# Substitutions in a minibinder against type III pantothenate kinase

The target is type III pantothenate kinase from a Gemmatimonadota bacterium.

Target sequence: MDLVVDIGNSETVFGLVQDEGLEVVDHWRVKTSRDRTTDEYESLLNSMMKTRGVPLDELRKTVVGSVVPAHTPVVVKGLEGLLKQTCVIVNSESSLPITLEVEEPLTVGIDRIVNTLAAKVLYDRDVLVVDFGTATSFDCITADGVFIGGVIAQGLEAGVDWLTHRTAKLPSVELMAPKRVIGKRTEECIQSGIFYSSVDAVDGIVRRIQREWGISDLTVIVTGGYGELVRPHLNTANYFEPFLTLYGLALAGRFIMNGSVTTS

Starting binder sequence: MRIKVKVDDKEVEAEVLFLFTLPNGKLVIFARALDPEQEALANSVKIVGEKPKKELKPGDVIVFKSKSFNNKTVTVEVLD

Predicted structure:
């Protein structure tokens, strides 16, 4: 069984991937906290593995991808301390069977890189990946694993956070799909605006990408923490892959030969 | 598990990294070429084809029509 760890700006996601096949059998999320110590990560992981009844010695490989480089060593030291094994670190310099066809490939976040690999492996066609995370990202990926560029847009929570910080009187609003677009209370009006401005923007951006790319039957894959909430309200989504990034990390970790070849 | 992949007149030995079935019932073989200088596969092999009716064993030979290889015939021999 492989442990895969996605260190995001808002959340850190842990996944357990079976040795045979590409299946996430369990996962959990924690807030990414820059103040959390190596010992706290060790304790956190031990507690989570114990609660799920997974013996630590069943973990054959630990794979880490991070968009928070200053925090990565803290997390990795905690994982290695508990598991008594070296983590495989996936980053923009990793040799993976994909191509980053953009002007600044070293600036592409590792989450987008591993999503490119996962999309290549899971789909036999050109795809657009829409990731509803801290930001909403749009990744254009060819059938043969070429990341040709994309869009990065405001995430859903940013709208709620902005209103909360900019106004003293507006209520904190739960991010949810409204029953109706025309709200009957100020809270409902806010929910409707945040939700539908995101949904309609995504559909519009997807249509713009489709025209520019020149693909009449573009396959759109939805992922990210808000993907399940939003996908039923999108006109352009075809597939939902809640574990796409975790699949990408598992594939990358298996592909990377961190062998001891030092003599040549 | 090691495999031998034949496409056209080219032959590559690879290590299988993942072997799984998609929801549509098709088999995916994701493998790394043992010789990194194999130009035909660029250090990786992805084969998508019809799932065999039996579990794969050493010596088995599977023939695919793979969209990943422009609908070419791909022969996979299981080595171990």

Every structure and outcome here comes from computation, and none from experiment.

## The binder's second and third strands

What happens when the starting binder, the first template, takes glycine in place of Leu17, arginine in place of Phe18 and methionine in place of Leu19? Leu17 makes a backbone hydrogen bond to target Arg254, Phe18 rests against target Gly21, Leu22, Ala250, Leu251 and Arg254, and Leu19 grazes target Gly21. The design is computed to be strongly unfavorable, with no reliable pose. Glycine may loosen the strand, while arginine brings charge to a mostly nonpolar patch.

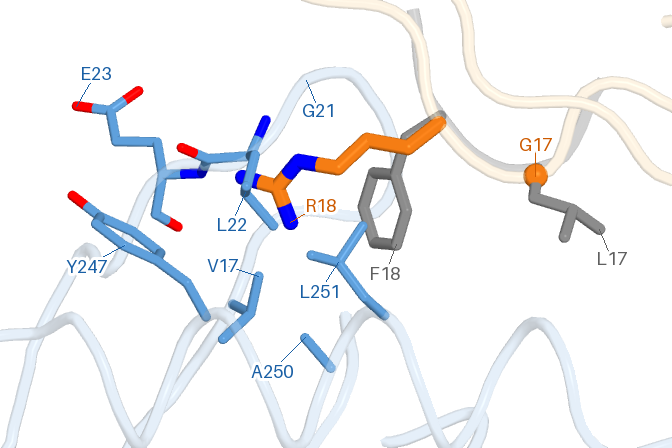
Arg18 and Gly17 are laid onto the template's pose near target Gly21, Leu22 and Leu251, with old side chains gray, new ones orange and target residues blue. Dashes in these pictures mark polar contacts in a single prediction; the text follows the consensus of the predictions, so the two can differ.

How does the binder fare with leucine in place of Phe20, glutamate in place of Phe30 and tryptophan in place of Asn43? Phe20 touches target Gly21, Leu22, Val121 and Leu122, Phe30 covers target Pro97, Leu117, Val121, Leu251 and Phe255, and Asn43 skims target Phe255. This combination is computed to be very unfavorable, and its placement is uncertain. Burying a carboxylate among hydrophobic side chains is a likely cost.

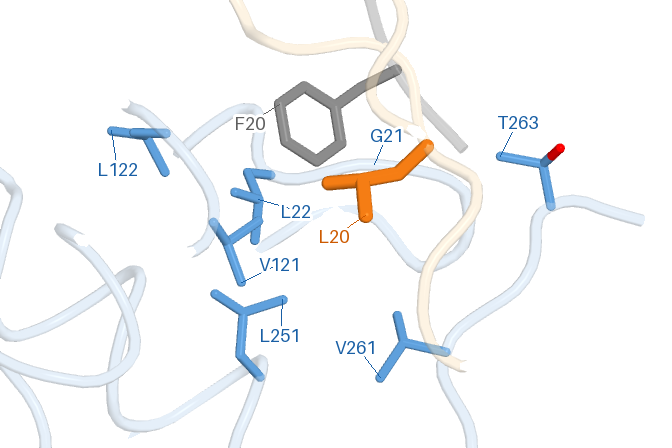
Leucine replaces Phe20 near target Leu22, Val121 and Leu122.

What about histidine in place of Phe18 and glycine in place of Val28? Phe18 lies between target Leu22 and Leu251, while Val28 just reaches target Val121. The pair is computed to be highly unfavorable, leaving no dependable pose. Histidine's polar ring may suit the patch poorly, and glycine may weaken the binder's sheet.

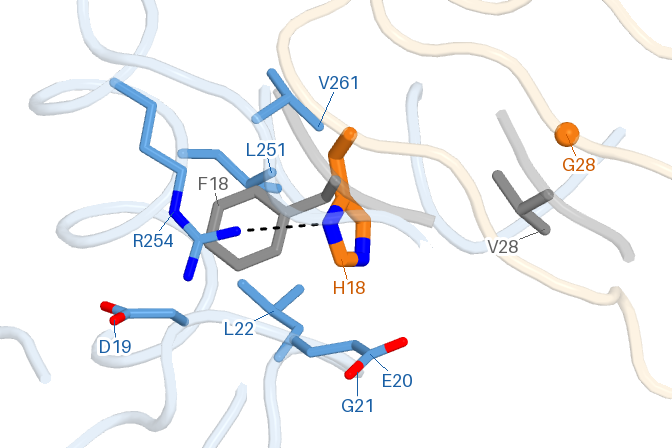
Histidine replaces Phe18 and glycine replaces Val28, with target Gly21, Leu22, Leu251 and Arg254 shown.

## The central strands and their neighboring loops

What follows from tyrosine in place of Phe20 and valine in place of Ser68? Phe20 sits among target Leu22, Val121 and Leu122, and Ser68 brushes target Asp124. The result is computed to be sharply unfavorable, with no clear docking position. Tyrosine's hydroxyl may lack a partner in these oily surroundings, and valine offers the aspartate no side-chain hydrogen bond.

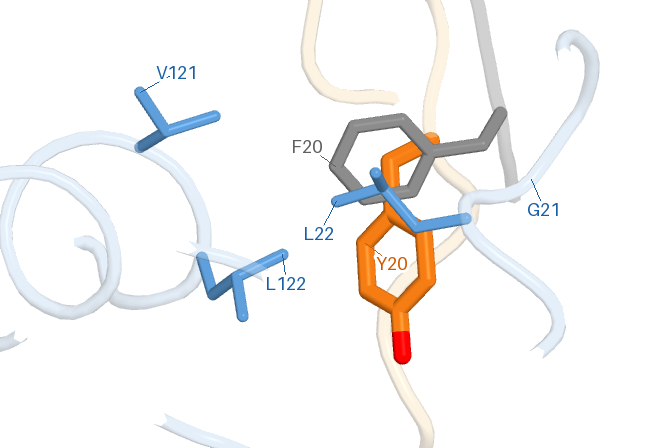
Tyrosine replaces Phe20 beside target Gly21, Leu22, Val121 and Leu122.

And if valine in place of Ser68 comes with alanine in place of Leu22? Binder Leu22 leans on target Leu122, and Ser68 lies near target Asp124. This design is computed to be unfavorable, though less severely, and again the pose is unresolved. Alanine probably gives up hydrophobic contact, but the valine shared with the previous design could also be responsible.

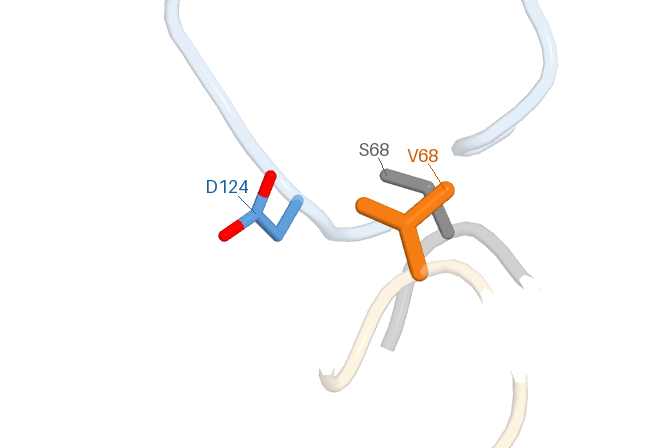
Valine replaces Ser68 next to target Asp124.

What comes of alanine in place of Leu19, glutamate in place of Leu22 and lysine in place of Ser44? These binder residues meet, respectively, target Gly21 (faintly), Leu122 and Pro97. Together the substitutions are computed to be very unfavorable, and no trustworthy pose emerges. Two nonpolar contacts receive charged side chains, which may be costly to strip of water.

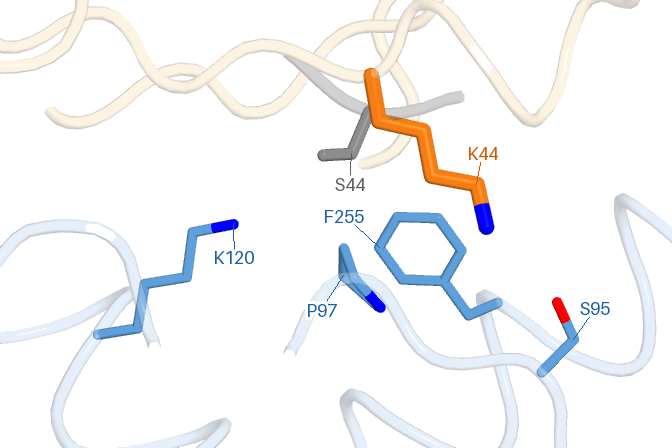
Lysine replaces Ser44 near target Pro97, Lys120 and Phe255.

## The fourth strand

What is the effect of valine in place of Ile47 and methionine in place of Val48? Ile47 has no lasting contact with the target, and Val48 only grazes target Asp124. The pair is computed to be favorable and becomes the template. The new residues touch no more than the old ones, so their own contacts do not explain the gain. Elsewhere, binder Lys46 loses its salt bridge to target Asp124, while Ser68 gains a backbone hydrogen bond to that residue. Binder Lys67 pairs with target Asp126, and binder Glu39 reaches target Phe255.

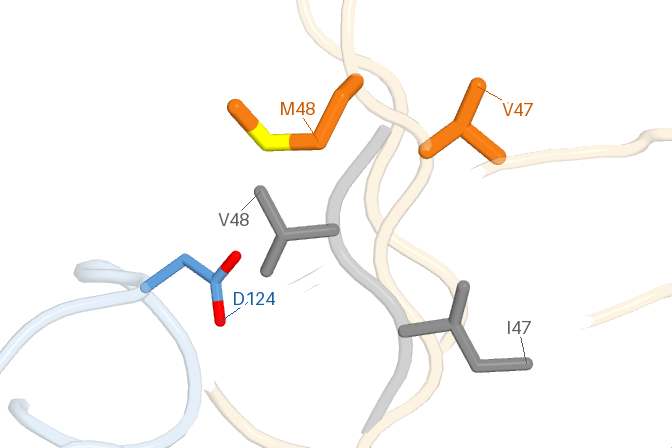
Val47 and Met48 appear near target Asp124, with the old binder laid onto the new pose.

## Binder position 18 and the surrounding surface

How does the template respond to isoleucine in place of Phe18 and tyrosine in place of Phe69? Phe18 spans target Gly21, Leu22, Ala250, Leu251 and Arg254, whereas Phe69 makes no consistent contact. The design is computed to be favorable, and both substitutions carry forward. Ile18 keeps only target Leu22 and Arg254, Tyr69 stays off the target, and binder Arg32 leaves target Met257. Contacts do not account for the improvement, though a branched hydrophobic residue appears tolerable at position 18.

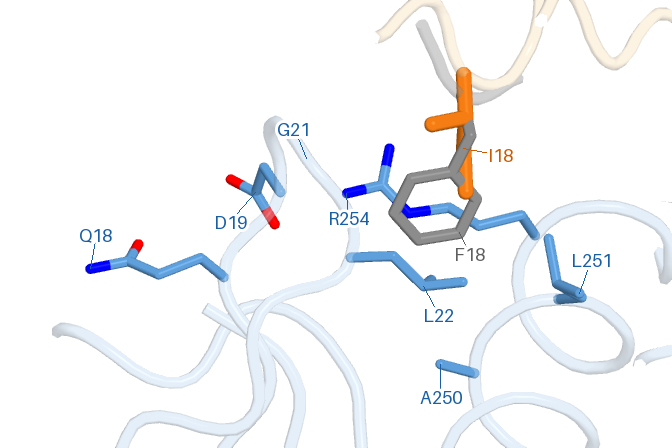
Isoleucine replaces Phe18 near target Leu22, Leu251 and Arg254.

What if phenylalanine in place of Ile18 accompanies arginine in place of Asn43? Ile18 touches target Leu22 and Arg254, and Asn43 now rests on target Pro97 and Phe255. This is computed to be strongly unfavorable. The binder shifts, Arg43 finds no stable contact, and Phe18 lands on target Arg254, Phe255 and Asn258. Since earlier templates accommodate Phe18, the long, charged arginine is the likelier cause.

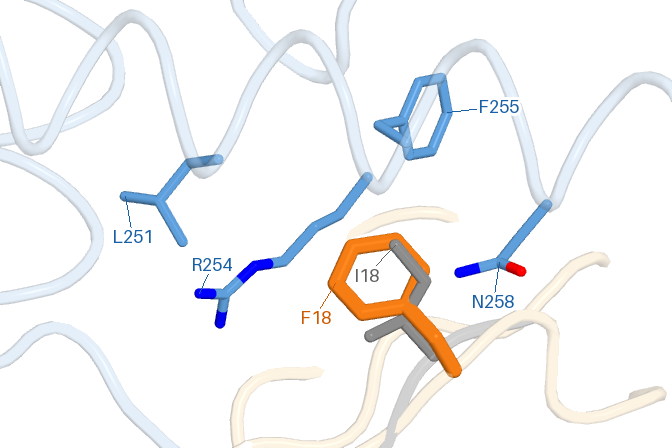
Phenylalanine replaces Ile18 near target Arg254, Phe255 and Asn258, with the old binder laid onto the new pose.

How about phenylalanine in place of Ile18 with serine in place of Ala33? Ile18 meets target Leu22 and Arg254, while Ala33 has no steady partner. The outcome is computed to be roughly neutral, so the template keeps Ile18. Phe18 recovers target Gly21, Ala250 and Leu251, and Ser33 remains out of contact. Broader packing evidently need not improve a prediction, and this result adds to the suspicion on Arg43.

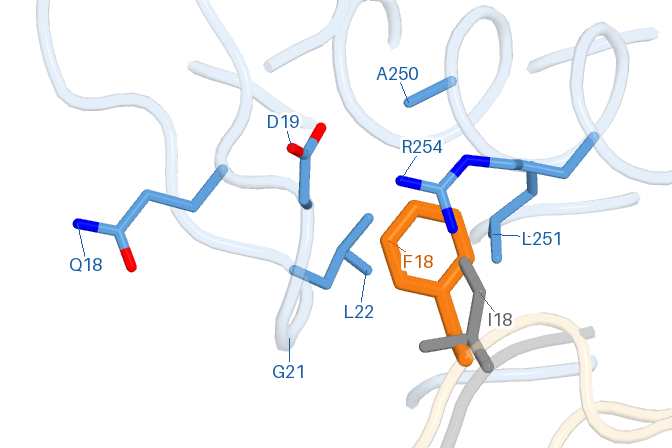
Phenylalanine replaces Ile18 among target Gly21, Leu22, Ala250, Leu251 and Arg254.

What happens with serine in place of Phe30, histidine in place of Ser44 and tyrosine in place of Ser66? Phe30 covers the hydrophobic patch around target Val121 and Phe255, Ser44 skims target Lys120, and Ser66 hydrogen-bonds to target Asp124. The set is computed to be highly unfavorable, with no credible pose. Ser30 probably leaves the patch unfilled, while the bulkier replacements may crowd their neighbors.

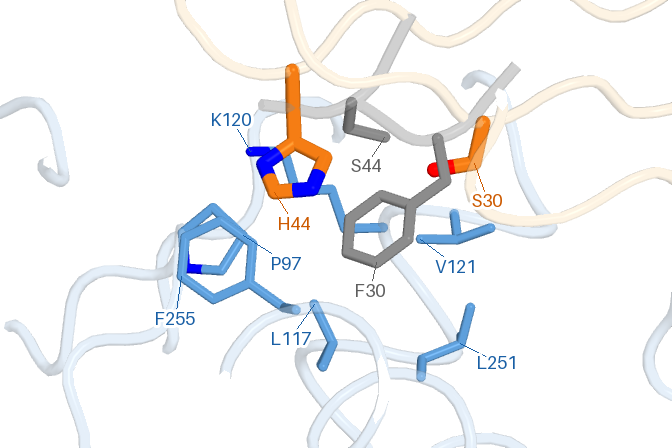
Serine replaces Phe30 and histidine replaces Ser44 near target Pro97, Lys120, Val121 and Phe255.

What results from phenylalanine in place of Ile18, aspartate in place of Glu39 and methionine in place of Leu41? Ile18 contacts target Leu22 and Arg254, Glu39 lies against target Phe255, and Leu41 has no regular contact. The combination is computed to be favorable and becomes the template. In a shifted pose, Phe18 regains its wider footprint, Asp39 leaves the target, Met41 settles on target Pro97 and Ile98, and binder Ala40 reaches target Leu96. Restoring Phe18 brought no gain alongside Ser33, so the loop substitutions may matter more, perhaps through methionine's flexible reach.

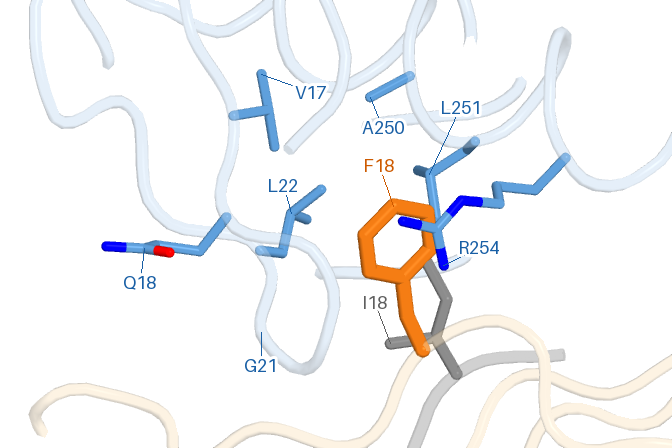
Phenylalanine replaces Ile18 beside target Leu22, Ala250, Leu251 and Arg254.

## The hydrophobic center and its edges

How do glutamate in place of Phe18 and isoleucine in place of Met48 fare? Phe18 fills the patch between target Leu22 and Leu251, and Met48 now lies on target Tyr123 and Asp124. They are computed to be very unfavorable. Ile48 keeps the same partners. Glu18 forms a salt bridge with target Arg254 but loses target Gly21, Leu22 and Ala250, suggesting that the ion pair cannot repay the lost nonpolar packing.

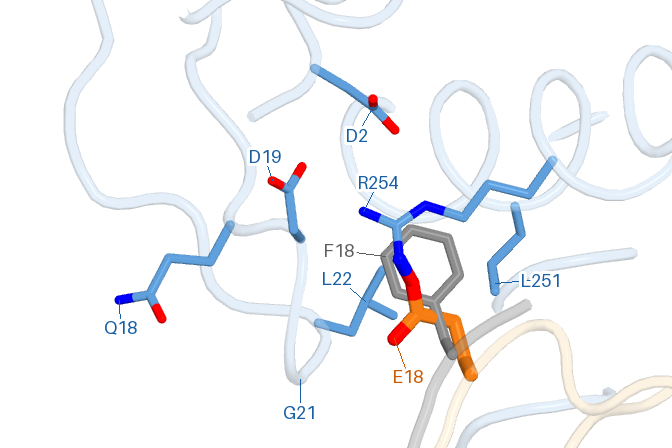
Glutamate replaces Phe18 near target Leu22, Leu251 and Arg254.

What about methionine in place of Phe20, alanine in place of Leu34 and arginine in place of Lys46? Phe20 contacts target Leu22, Val121 and Leu122, and Leu34 touches target Met257. Lys46 hydrogen-bonds to the backbone of target Lys120 and again pairs with target Asp124. The design is computed to be sharply unfavorable. Arg46 keeps the salt bridge and adds backbone partners, but Met20 loses target Val121 and Leu122, and Ala34 loses contact. Binder Leu17 and Arg32 also lose their hydrogen bonds to target Arg254. These losses probably outweigh what arginine adds.

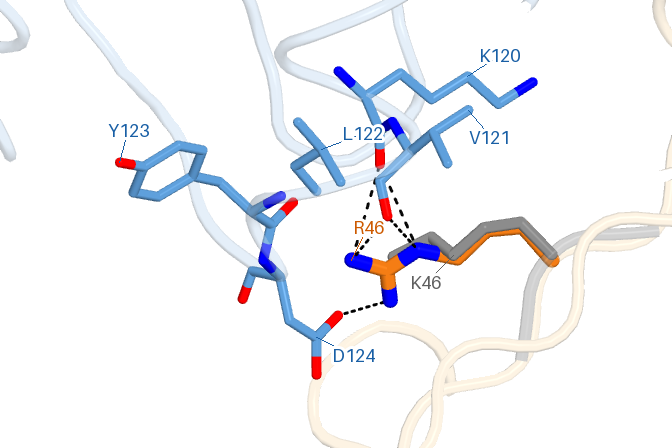
Arginine replaces Lys46 beside target Lys120, Val121, Tyr123 and Asp124.

What follows from leucine in place of Met41 and lysine in place of Asn43? Met41 rests on target Pro97 and Ile98, while Asn43 brushes target Phe255. The pair is computed to be strongly unfavorable. Leu41 loses contact, Lys43 merely grazes target Ser95 and Phe255, and binder Ala40 comes off target Leu96 and Phe255. The loop seems to lose its hold, though either substitution could be the cause.

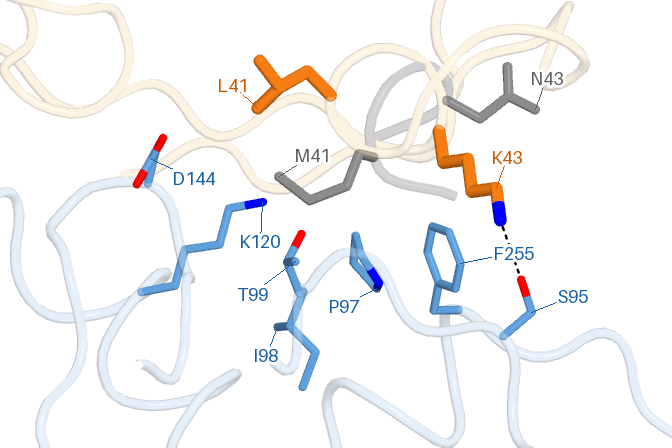
Leucine replaces Met41 and lysine replaces Asn43 near target Ser95, Pro97, Ile98 and Phe255.

How does the binder take glycine in place of Phe18, isoleucine in place of Phe30 and lysine in place of Ala40? The two rings cover a surface including target Leu22, Val121 and Leu251, and Ala40 meets target Leu96 and Phe255. The change is computed to be highly unfavorable. The pose moves, Gly18 hardly reaches the target, Ile30 retains only target Pro97 and Phe255, and Lys40 makes no lasting contact. Binder Phe20 slides toward target Leu251, apparently without making up for the missing rings.

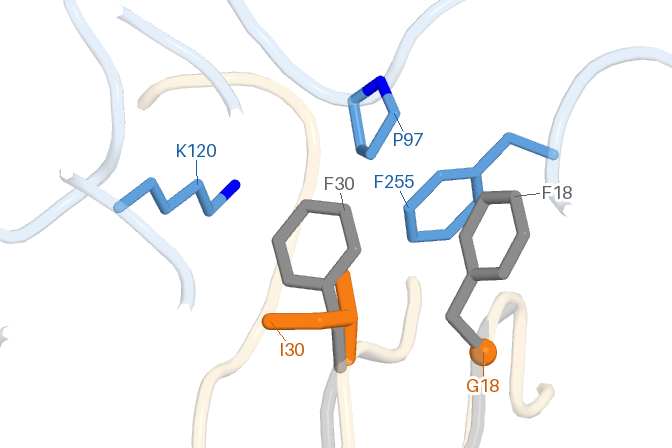
Ile30 and Gly18 are shown with target Pro97, Lys120 and Phe255, the old binder laid onto the new pose.

## What the target wants from a binder

The best design carries Asp39, Met41, Val47, Met48 and Tyr69, with Phe18 restored. It is computed to be far more favorable than the start, with a confidently modelled interface.

Final binder sequence: MRIKVKVDDKEVEAEVLFLFTLPNGKLVIFARALDPEQDAMANSVKVMGEKPKKELKPGDVIVFKSKSYNNKTVTVEVLD

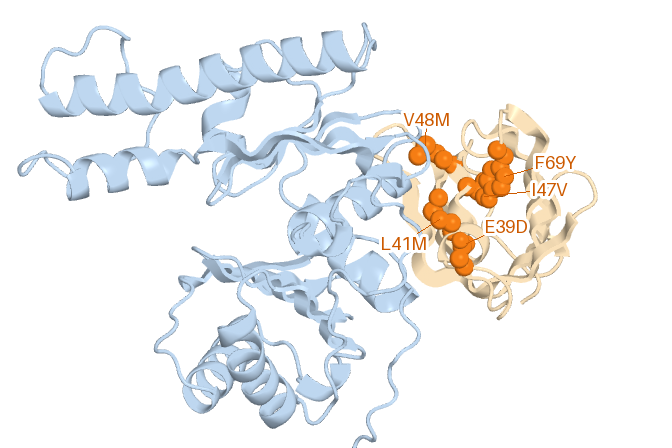
The final complex shows the target in pale blue and the binder in pale orange, with side chains that differ from the start as orange spheres.

The predictions favor a hydrophobic center, with binder Phe20 and Phe30 covering target Leu22, Val121, Leu122, Leu251 and Phe255, and phenylalanine or isoleucine at binder position 18. Beside it, they favor small Ala40 and flexible Met41 against target Leu96, Pro97 and Ile98.

At the edges, the best model holds target Arg254 through hydrogen bonds from the binder's Leu17 backbone and Arg32. Target Asp124 takes a salt bridge from binder Lys46, a hydrogen bond from Ser68 and packing from Met48.

The predictions argue against polar residues or glycine at binder position 18, replacing Phe20 or Phe30, putting long or bulky side chains at positions 43 and 44, and trading nonpolar packing for extra polar bonds. Because every design combines substitutions, these preferences for individual positions remain inferences.